# Fitting a nanobody to rice bifunctional nuclease 1

An arginine sits on a strand of the BFN domain of bifunctional nuclease 1 from rice (Oryza sativa subsp. japonica), its long, positively charged side chain sharing the surface with a leucine and a tyrosine. That patch, with nearby helix arginines and loop glutamates, is the site our nanobody faces.

Target sequence: CVQNNPRVLRLRDSAPHHAIVLKMEDGSDLLLPIIVMETPSIMLLAALRNIRIPRPTIYNVVKEMTERMGYAVRLVRITEMVHDAYYSRLYLAKIGNEEETISLDLKPSDAINIAFRCKVPIQVNRRIAYNNGLKV

Starting nanobody: EVQLVESGGRLVRTGGSLRLSCAASGDASSIVEYGWFRQAPGKEREVVAEIERYGTSGWHADFVKGRFTISRDNAKNTVYLQMNSLKPEDTAVYYCAAITPYSKNNTYDHWGQGTQVTVSS

The two are predicted to dock like this:
Amino acid sequence: CVQNNPRVLRLRDSAPHHAIVLKMEDGSDLLLPIIVMETPSIMLLAALRNIRIPRPTIYNVVKEMTERMGYAVRLVRITEMVHDAYYSRLYLAKIGNEEETISLDLKPSDAINIAFRCKVPIQVNRRIAYNNGLKV
Amino acid sequence: EVQLVESGGRLVRTGGSLRLSCAASGDASSIVEYGWFRQAPGKEREVVAEIERYGTSGWHADFVKGRFTISRDNAKNTVYLQMNSLKPEDTAVYYCAAITPYSKNNTYDHWGQGTQVTVSS
């Protein structure tokens, strides 16, 4: 599933919780909430609202650094759920040679922040979306 | 572009075992997920197993669970399907498929030509 418009949800219970909500764009209309730490959620929300930050965030630094080193982010993918934690991978390709692909593990909150700033797709493994997604 | 080539399909007796291989080439390092599918004559293509390029285990359809195992060798850009306890119902053309960053969401859009597996009684 490709998700292009992540949402940030603030849970309103006795303990503050933050979630990034991915809407599946495959016609299923599933919503995948991913519980995340406050700081990545606030940074994503600021980016979603187009709020200007005077100094670059770490996510902007990652984008700039990889590009200056000759690699472009191509995809973030939510790949599995183990013991109630979601795993994700960041895929990069060498600029000018798309066959040279590298990847690395990242928490979903950081991966989604990077994907949004790089304007690349966020994919979710179909089995994760089906098993954990919520119908509206 | 990604190319996928299956091999290993042949005639086997009921209860036998067979390993299918799928070699990926071209932009193969970009593959994020592999799948094995099958199509018997007169039937719709169905998913058999799936595996993430970077994951701990694969997903298997219920009708093959415990009998088939998907695995991969990322260094060789190759995915395997180990097929045990074969039944005549497993007779089909088996297809390897892949998802890349350029694929449509939830869509396997890179396919091999298929390899015939026939299980005799």

All structures and outcomes here come from computer predictions of the interface, not from measurements. Residues are numbered sequentially along each chain, without an antibody numbering scheme.

The arginine is target R77, which starts out in salt bridges with binder E33 in CDR1 and E52 in CDR2. Each trial mutates the best design so far, called the baseline.

## Trial 1: Positions 52 and 54

The sequence containing E to A at position 52 and Y to S at position 54 is predicted to bind far more loosely. In the baseline, binder E52 pairs with target R77, rests against T79 and hydrogen-bonds to N125, while binder Y54 lies against target R89. The small replacements remove both a charge and a ring from CDR2, and no reliable pose emerges. Either loss could be responsible.

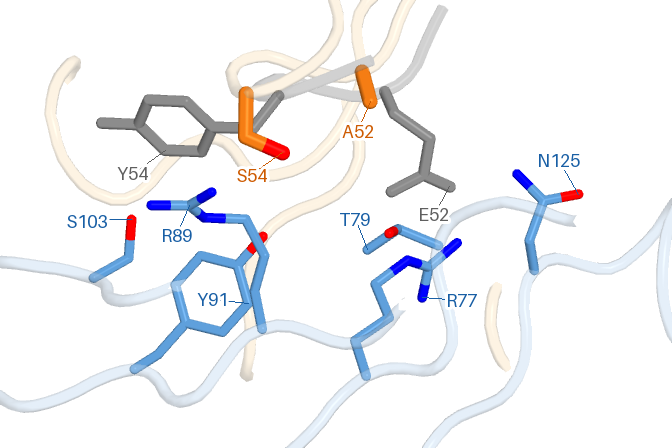
E to A at position 52 and Y to S at position 54, with old side chains gray, new ones orange, and target residues including R77, R89 and N125 blue. Throughout, dashed lines are the polar contacts of just the one model drawn; the text follows the consensus of the predictions, so the two can differ.

## Trial 2: Positions 102 and 106

Under Y to H at position 102 and N to I at position 106, the modelled interface becomes neither much stronger nor weaker. Binder position 102 loses its hydrogen bond to target E98. The pose shifts, and the hydrophobic I106 settles against target D26, R126, A129 and Y130. Gains and losses seem to cancel, and the baseline stays.

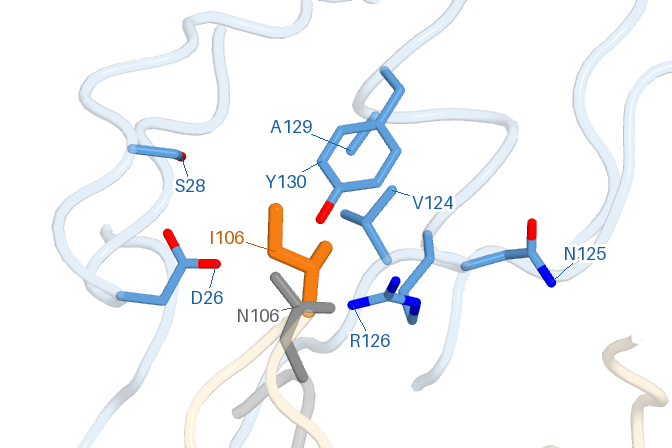
N to I at position 106, with target D26, R126, A129 and Y130.

## Trial 3: Positions 54, 56 and 106

After Y to E at position 54, T to N at position 56 and N to Y at position 106, the nanobody is expected to bind more loosely. Binder E54 still meets target R89, binder N56 hydrogen-bonds to target E80, and binder Y106 reaches target C1, V2 and Q123. Elsewhere, binder E52 loses its packing against target N125, and binder Y102 its hydrogen bond to target E98. Those losses may outweigh the additions.

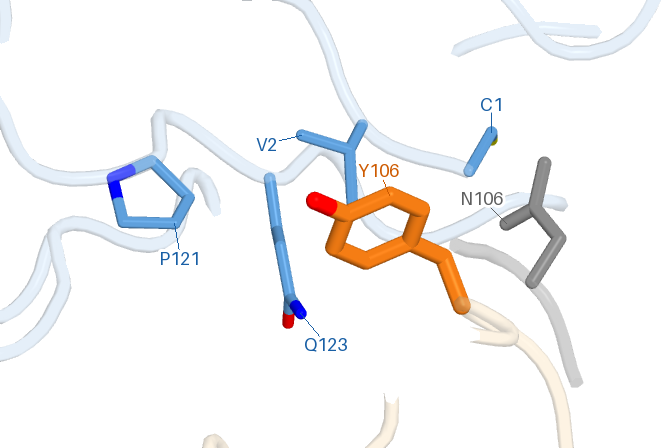
N to Y at position 106 near target C1, V2 and Q123, with the old binder laid onto the new pose.

## Trial 4: Positions 29, 104 and 106

The design carrying S to Q at position 29, K to D at position 104 and N to Y at position 106 has weaker predicted binding. The short binder S29 hydrogen-bonds to target T101 and the backbone of E99, whereas the longer glutamine only grazes them. Binder Y106 now lies against target R77 and Q123, and position 104 makes no lasting contact either way. The lost CDR1 hydrogen bonds are one plausible cost.

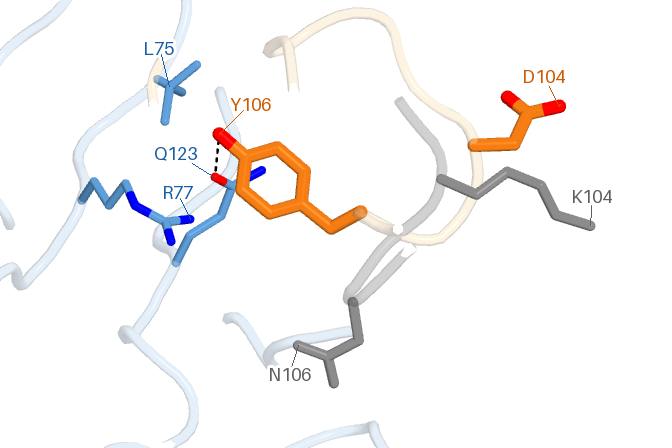
N to Y at position 106 and K to D at position 104, with target L75, R77 and Q123 and the old binder overlaid on the new pose.

## Trial 5: Positions 55 and 99

With G to A at position 55 and I to K at position 99, the computed interface becomes stronger. Alanine's methyl group turns a glancing touch on target E80 into packing. Binder K99 brings a positive charge near target R77 and R126, normally a liability, where isoleucine had no steady contact. Binder E33 also gains a hydrogen bond to target N125. The contacts do not show whether the lysine helps, but both mutations enter the baseline.

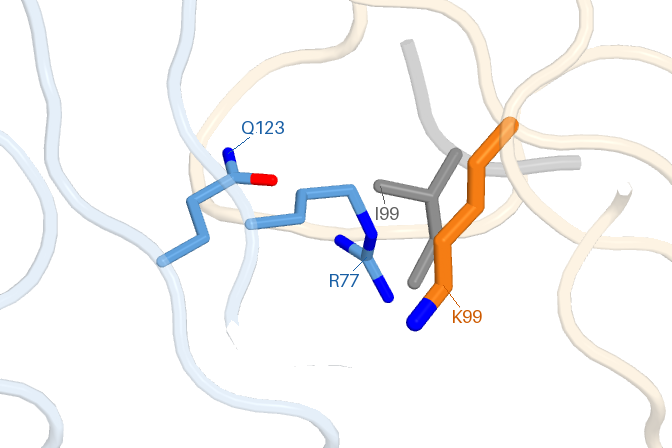
I to K at position 99, with target R77 and Q123.

## Trial 6: Positions 32 and 52

After V to D at position 32 and E to S at position 52, predicted binding is far looser. Binder V32 had nestled against target R77 and Y91, a spot where a charged aspartate may be costly to bury. Serine cannot replace the salt bridge from binder E52 to target R77. The variant has no dependable pose.

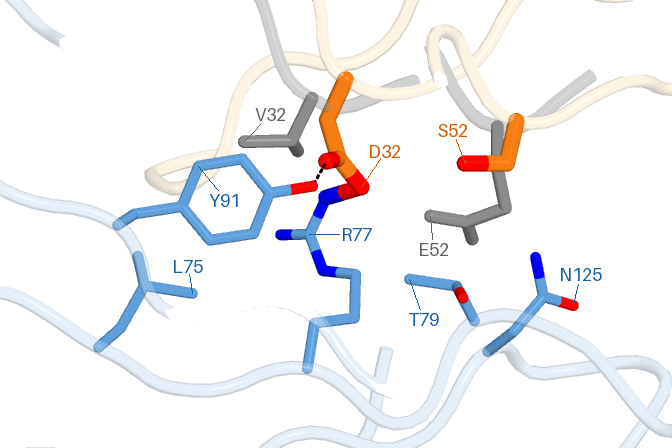
V to D at position 32 and E to S at position 52, with target R77, T79, Y91 and N125.

## Trial 7: Positions 101 and 102

The sequence containing P to F at position 101 and Y to K at position 102 is predicted to bind more tightly. Proline touched only target L75, while phenylalanine spreads across target R74, L75 and T101. Binder K102 keeps contact with target E98 but gives up tyrosine's hydrogen bond to R74, and binder N106 gains one to the backbone of target V124. Broader CDR3 packing may explain the gain, and both mutations carry forward.

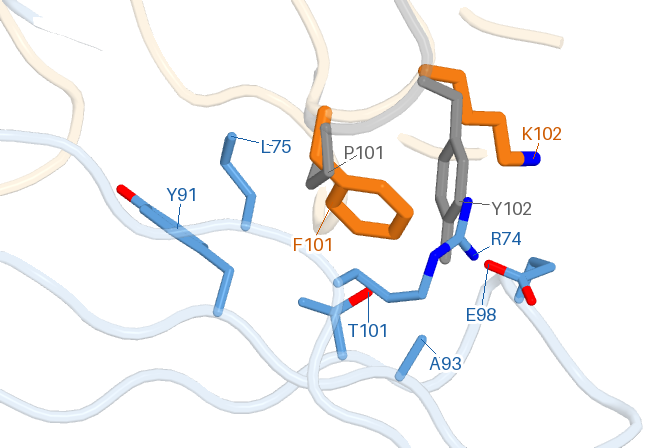
P to F at position 101 and Y to K at position 102, with target R74, L75, E98 and T101.

## Trial 8: Positions 32 and 53

Under V to D at position 32 and R to M at position 53, the modelled interface becomes far weaker, with no trustworthy pose. Binder R53 only brushed target Y91, so suspicion falls on losing valine's nonpolar contact with target R77 and Y91. This time the collapse occurs with binder E52 intact, though the aspartate is still not tested alone.

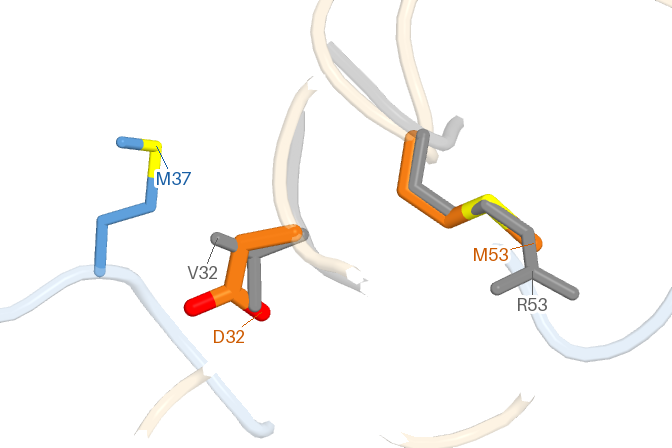
V to D at position 32 and R to M at position 53, with target M37 and the old binder laid onto the new pose.

## Trial 9: Positions 54, 102 and 104

After Y to F at position 54, K to Y at position 102 and K to D at position 104, the nanobody is expected to bind about as before. Binder F54 keeps the ring contacts with target R89 and Y91 and adds S103, suggesting that the hydroxyl is dispensable. Binder Y102 hydrogen-bonds to target E98, while D104 finds no steady partner. The baseline is unchanged.

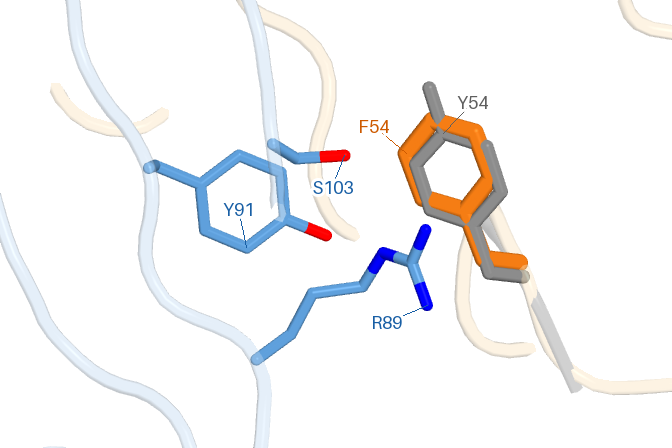
Y to F at position 54, with target R89, Y91 and S103.

## Trial 10: Positions 29 and 54

The design carrying S to H at position 29 and Y to F at position 54 is predicted to bind slightly more loosely. Binder F54 again preserves the ring's packing. Histidine trades serine's hydrogen bond to the backbone of target E99 for one from its own backbone to target T101. As in trial 4, a larger side chain seems less comfortable beside this loop.

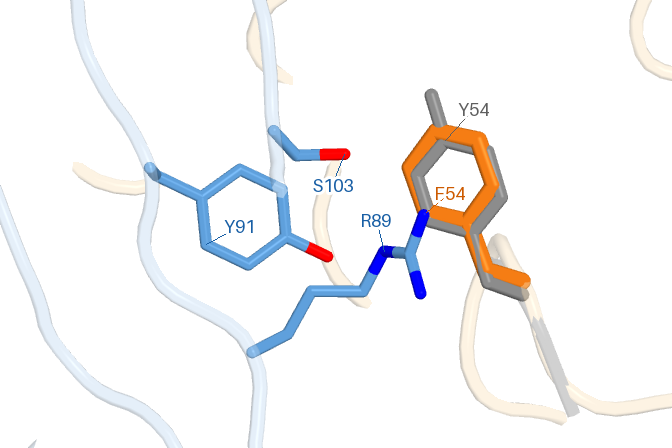
Y to F at position 54, shown beside target R89, Y91 and S103.

## Trial 11: Positions 56 and 58

With T to S at position 56 and G to I at position 58, the computed interface stays about as strong. Binder S56 hydrogen-bonds to target E80, which threonine only skimmed, and position 58 remains without a lasting contact. Binder S57 gains a hydrogen bond to the backbone of target T79, but binder E33 and E52 each lose a contact with target N125. The trade looks even, and neither mutation is kept.

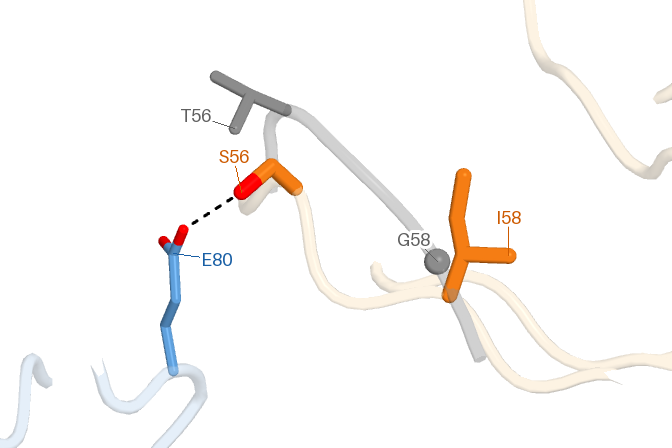
T to S at position 56 and G to I at position 58, with target E80.

## Trial 12: Positions 32, 52 and 57

After V to D at position 32, E to T at position 52 and S to L at position 57, expected binding is far looser, and the pose is uncertain. Binder S57 had little contact with target E80. The likelier damage is around target R77, which loses both its valine neighbour and a glutamate partner.

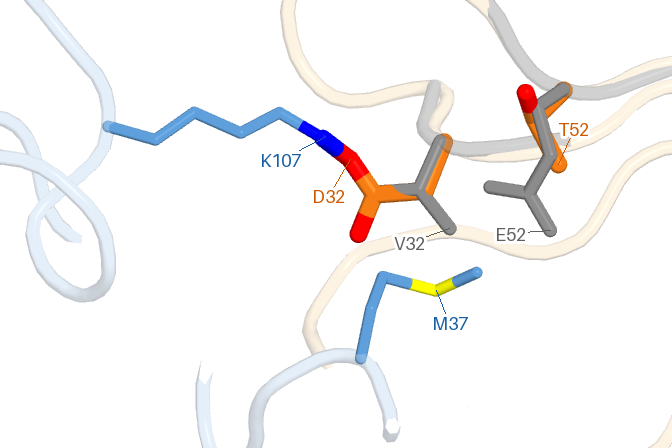
V to D at position 32 and E to T at position 52, with target M37 and K107 and the old binder overlaid on the new pose.

## Trial 13: Positions 55 and 101

The sequence containing A to G at position 55 and F to P at position 101 is predicted to bind more loosely. Both restore starting residues: glycine scarcely reaches target E80, and proline keeps target L75 but loses R74 and T101. Since binder K99 and K102 remain, packing at 55, 101 or both appears to matter in its own right.

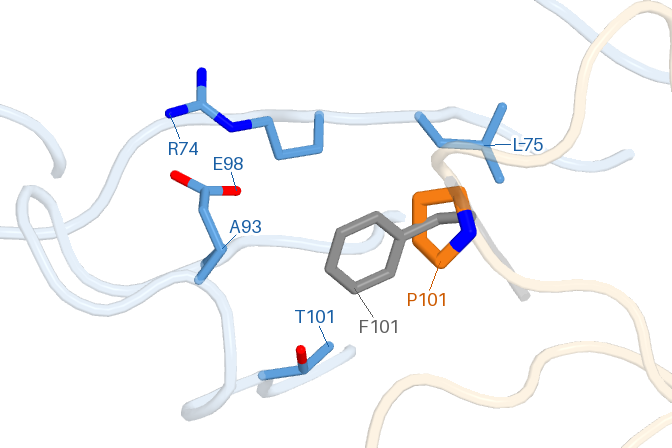
F to P at position 101, with target R74, L75 and T101.

## Trial 14: Positions 27 and 59

Under D to Y at position 27 and W to G at position 59, the modelled interface becomes weaker. Tyrosine replaces a like-charge encounter with target E99 by a hydrogen bond, which looks helpful. Glycine, however, removes the broad tryptophan ring that lay against target R127. Aromatic rings pair well with arginine, so that loss may dominate.

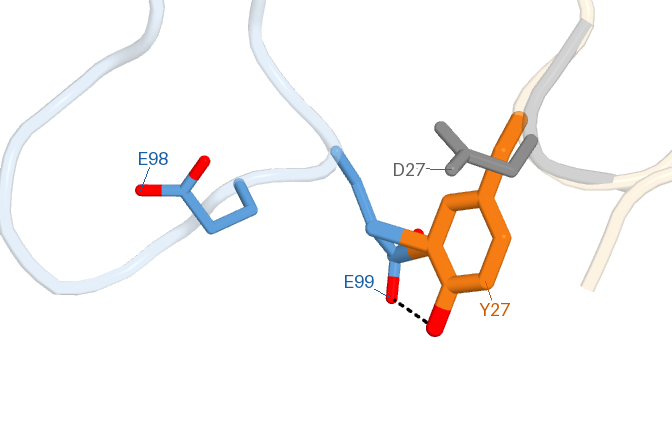
D to Y at position 27, with target E98 and E99.

## Trial 15: Positions 101 and 106

After F to Q at position 101 and N to Y at position 106, the nanobody is expected to bind far more loosely and cannot be placed reliably. Polar glutamine replaces the ring covering target L75. Tyrosine replaces a compact asparagine that hydrogen-bonded to target R77 and the backbone of V124. Binder Y106 also accompanied the setbacks in trials 3 and 4, though never alone.

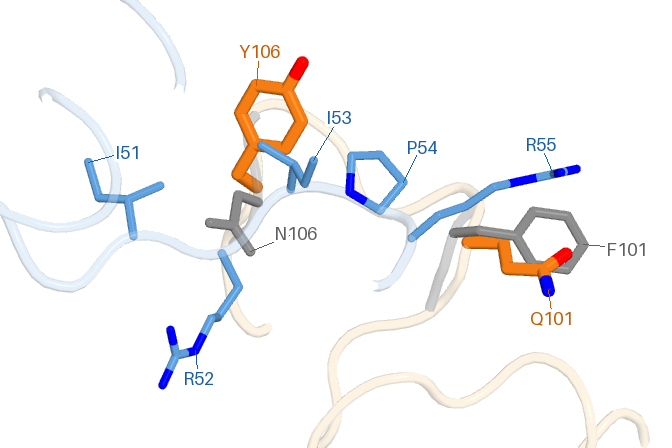
N to Y at position 106 and F to Q at position 101, with target I51 through R55 and the old binder laid onto the new pose.

## Trial 16: Positions 54, 59 and 106

The design carrying Y to W at position 54, W to E at position 59 and N to T at position 106 has far weaker predicted binding. The old side chains met target R89 and Y91, target R127, and target R77, Q123 and V124, respectively. Glutamate might seem a natural partner for R127, but no convincing pose emerges, and the three effects cannot be separated.

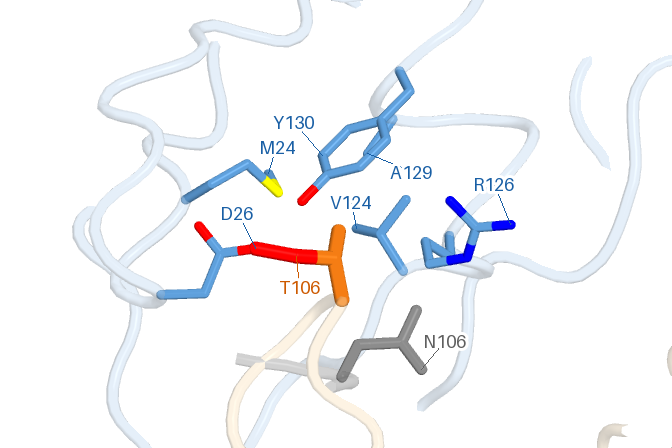
N to T at position 106, with target D26, V124, R126 and Y130 and the old binder overlaid on the new pose.

## Trial 17: Positions 54, 101 and 102

With Y to F at position 54, F to V at position 101 and K to Y at position 102, the computed interface becomes stronger. Binder F54 stays against target R89. Binder V101 keeps target L75 and exchanges R74 and T101 for Y91, while binder Y102 only skims target E98 and its neighbours.

Trial 9 included F54 and Y102 without a gain, which hints that compact valine fits this nonpolar patch better. That trial also changed position 104, so the comparison is imperfect. All three mutations join the baseline.

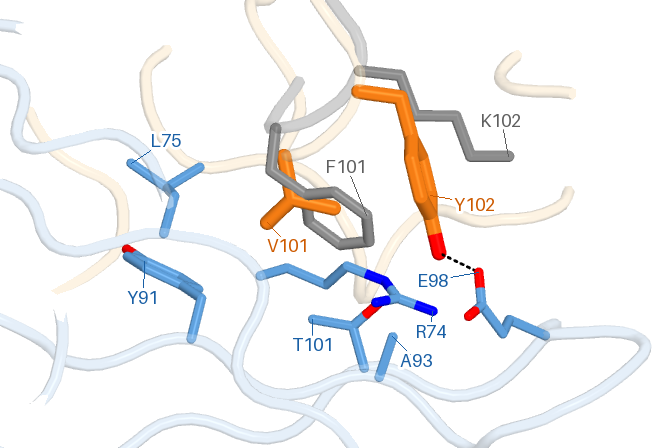
F to V at position 101 and K to Y at position 102, with target R74, L75, Y91 and E98.

## Trial 18: Positions 31 and 52

After I to L at position 31 and E to Q at position 52, predicted binding is far looser, with no settled pose. Binder I31 only grazed target Y91, and leucine is a mild substitution. Glutamine keeps roughly glutamate's shape but lacks its charge, making this the clearest hint that the salt bridge to target R77 is crucial.

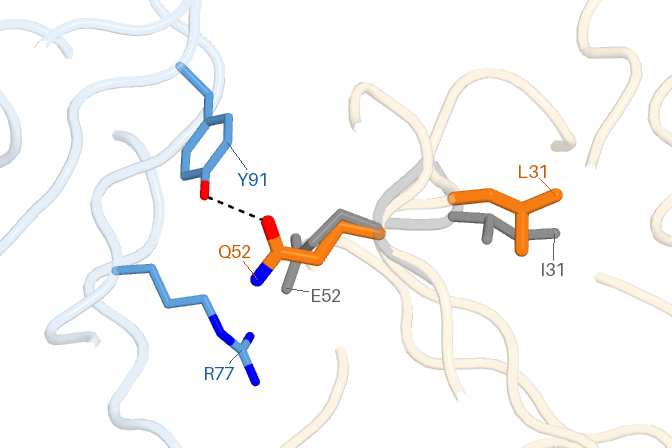
E to Q at position 52 and I to L at position 31, with target R77 and Y91 and the old binder laid onto the new pose.

## What this target wants

The best design comes from trial 17 and is predicted to bind far better than the start. Its net mutations are Y to F at position 54, G to A at position 55, I to K at position 99 and P to V at position 101.

Final nanobody: EVQLVESGGRLVRTGGSLRLSCAASGDASSIVEYGWFRQAPGKEREVVAEIERFATSGWHADFVKGRFTISRDNAKNTVYLQMNSLKPEDTAVYYCAAKTVYSKNNTYDHWGQGTQVTVSS

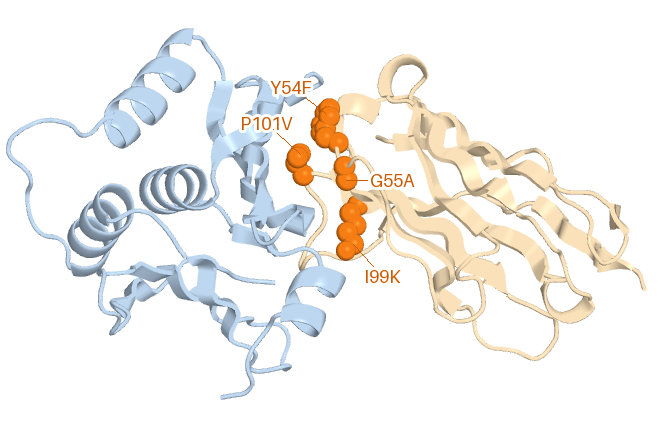
The whole final complex, with the target pale blue, the binder pale orange and side chains that differ from the start as orange spheres.

The predictions favor acidic partners for the target's arginines: binder E33 and E52 for R77, and binder E50 for R126 and R127. Around those charges they favor nonpolar packing, with binder V32 against target R77 and Y91, binder V101 against target L75 and Y91, and binder A55 against target E80. Aromatic rings at binder positions 54 and 59 cover target R89 and R127, while small polar residues at binder positions 29 and 106 supply hydrogen bonds.

The changes to avoid most are removing the charge at binder position 52 and putting aspartate at 32, since every design with either loses its predicted pose. Larger residues at 29, tyrosine at 106, glutamine at 101 and loss of tryptophan at 59 also accompany weaker predicted binding, though each was tried only alongside other mutations.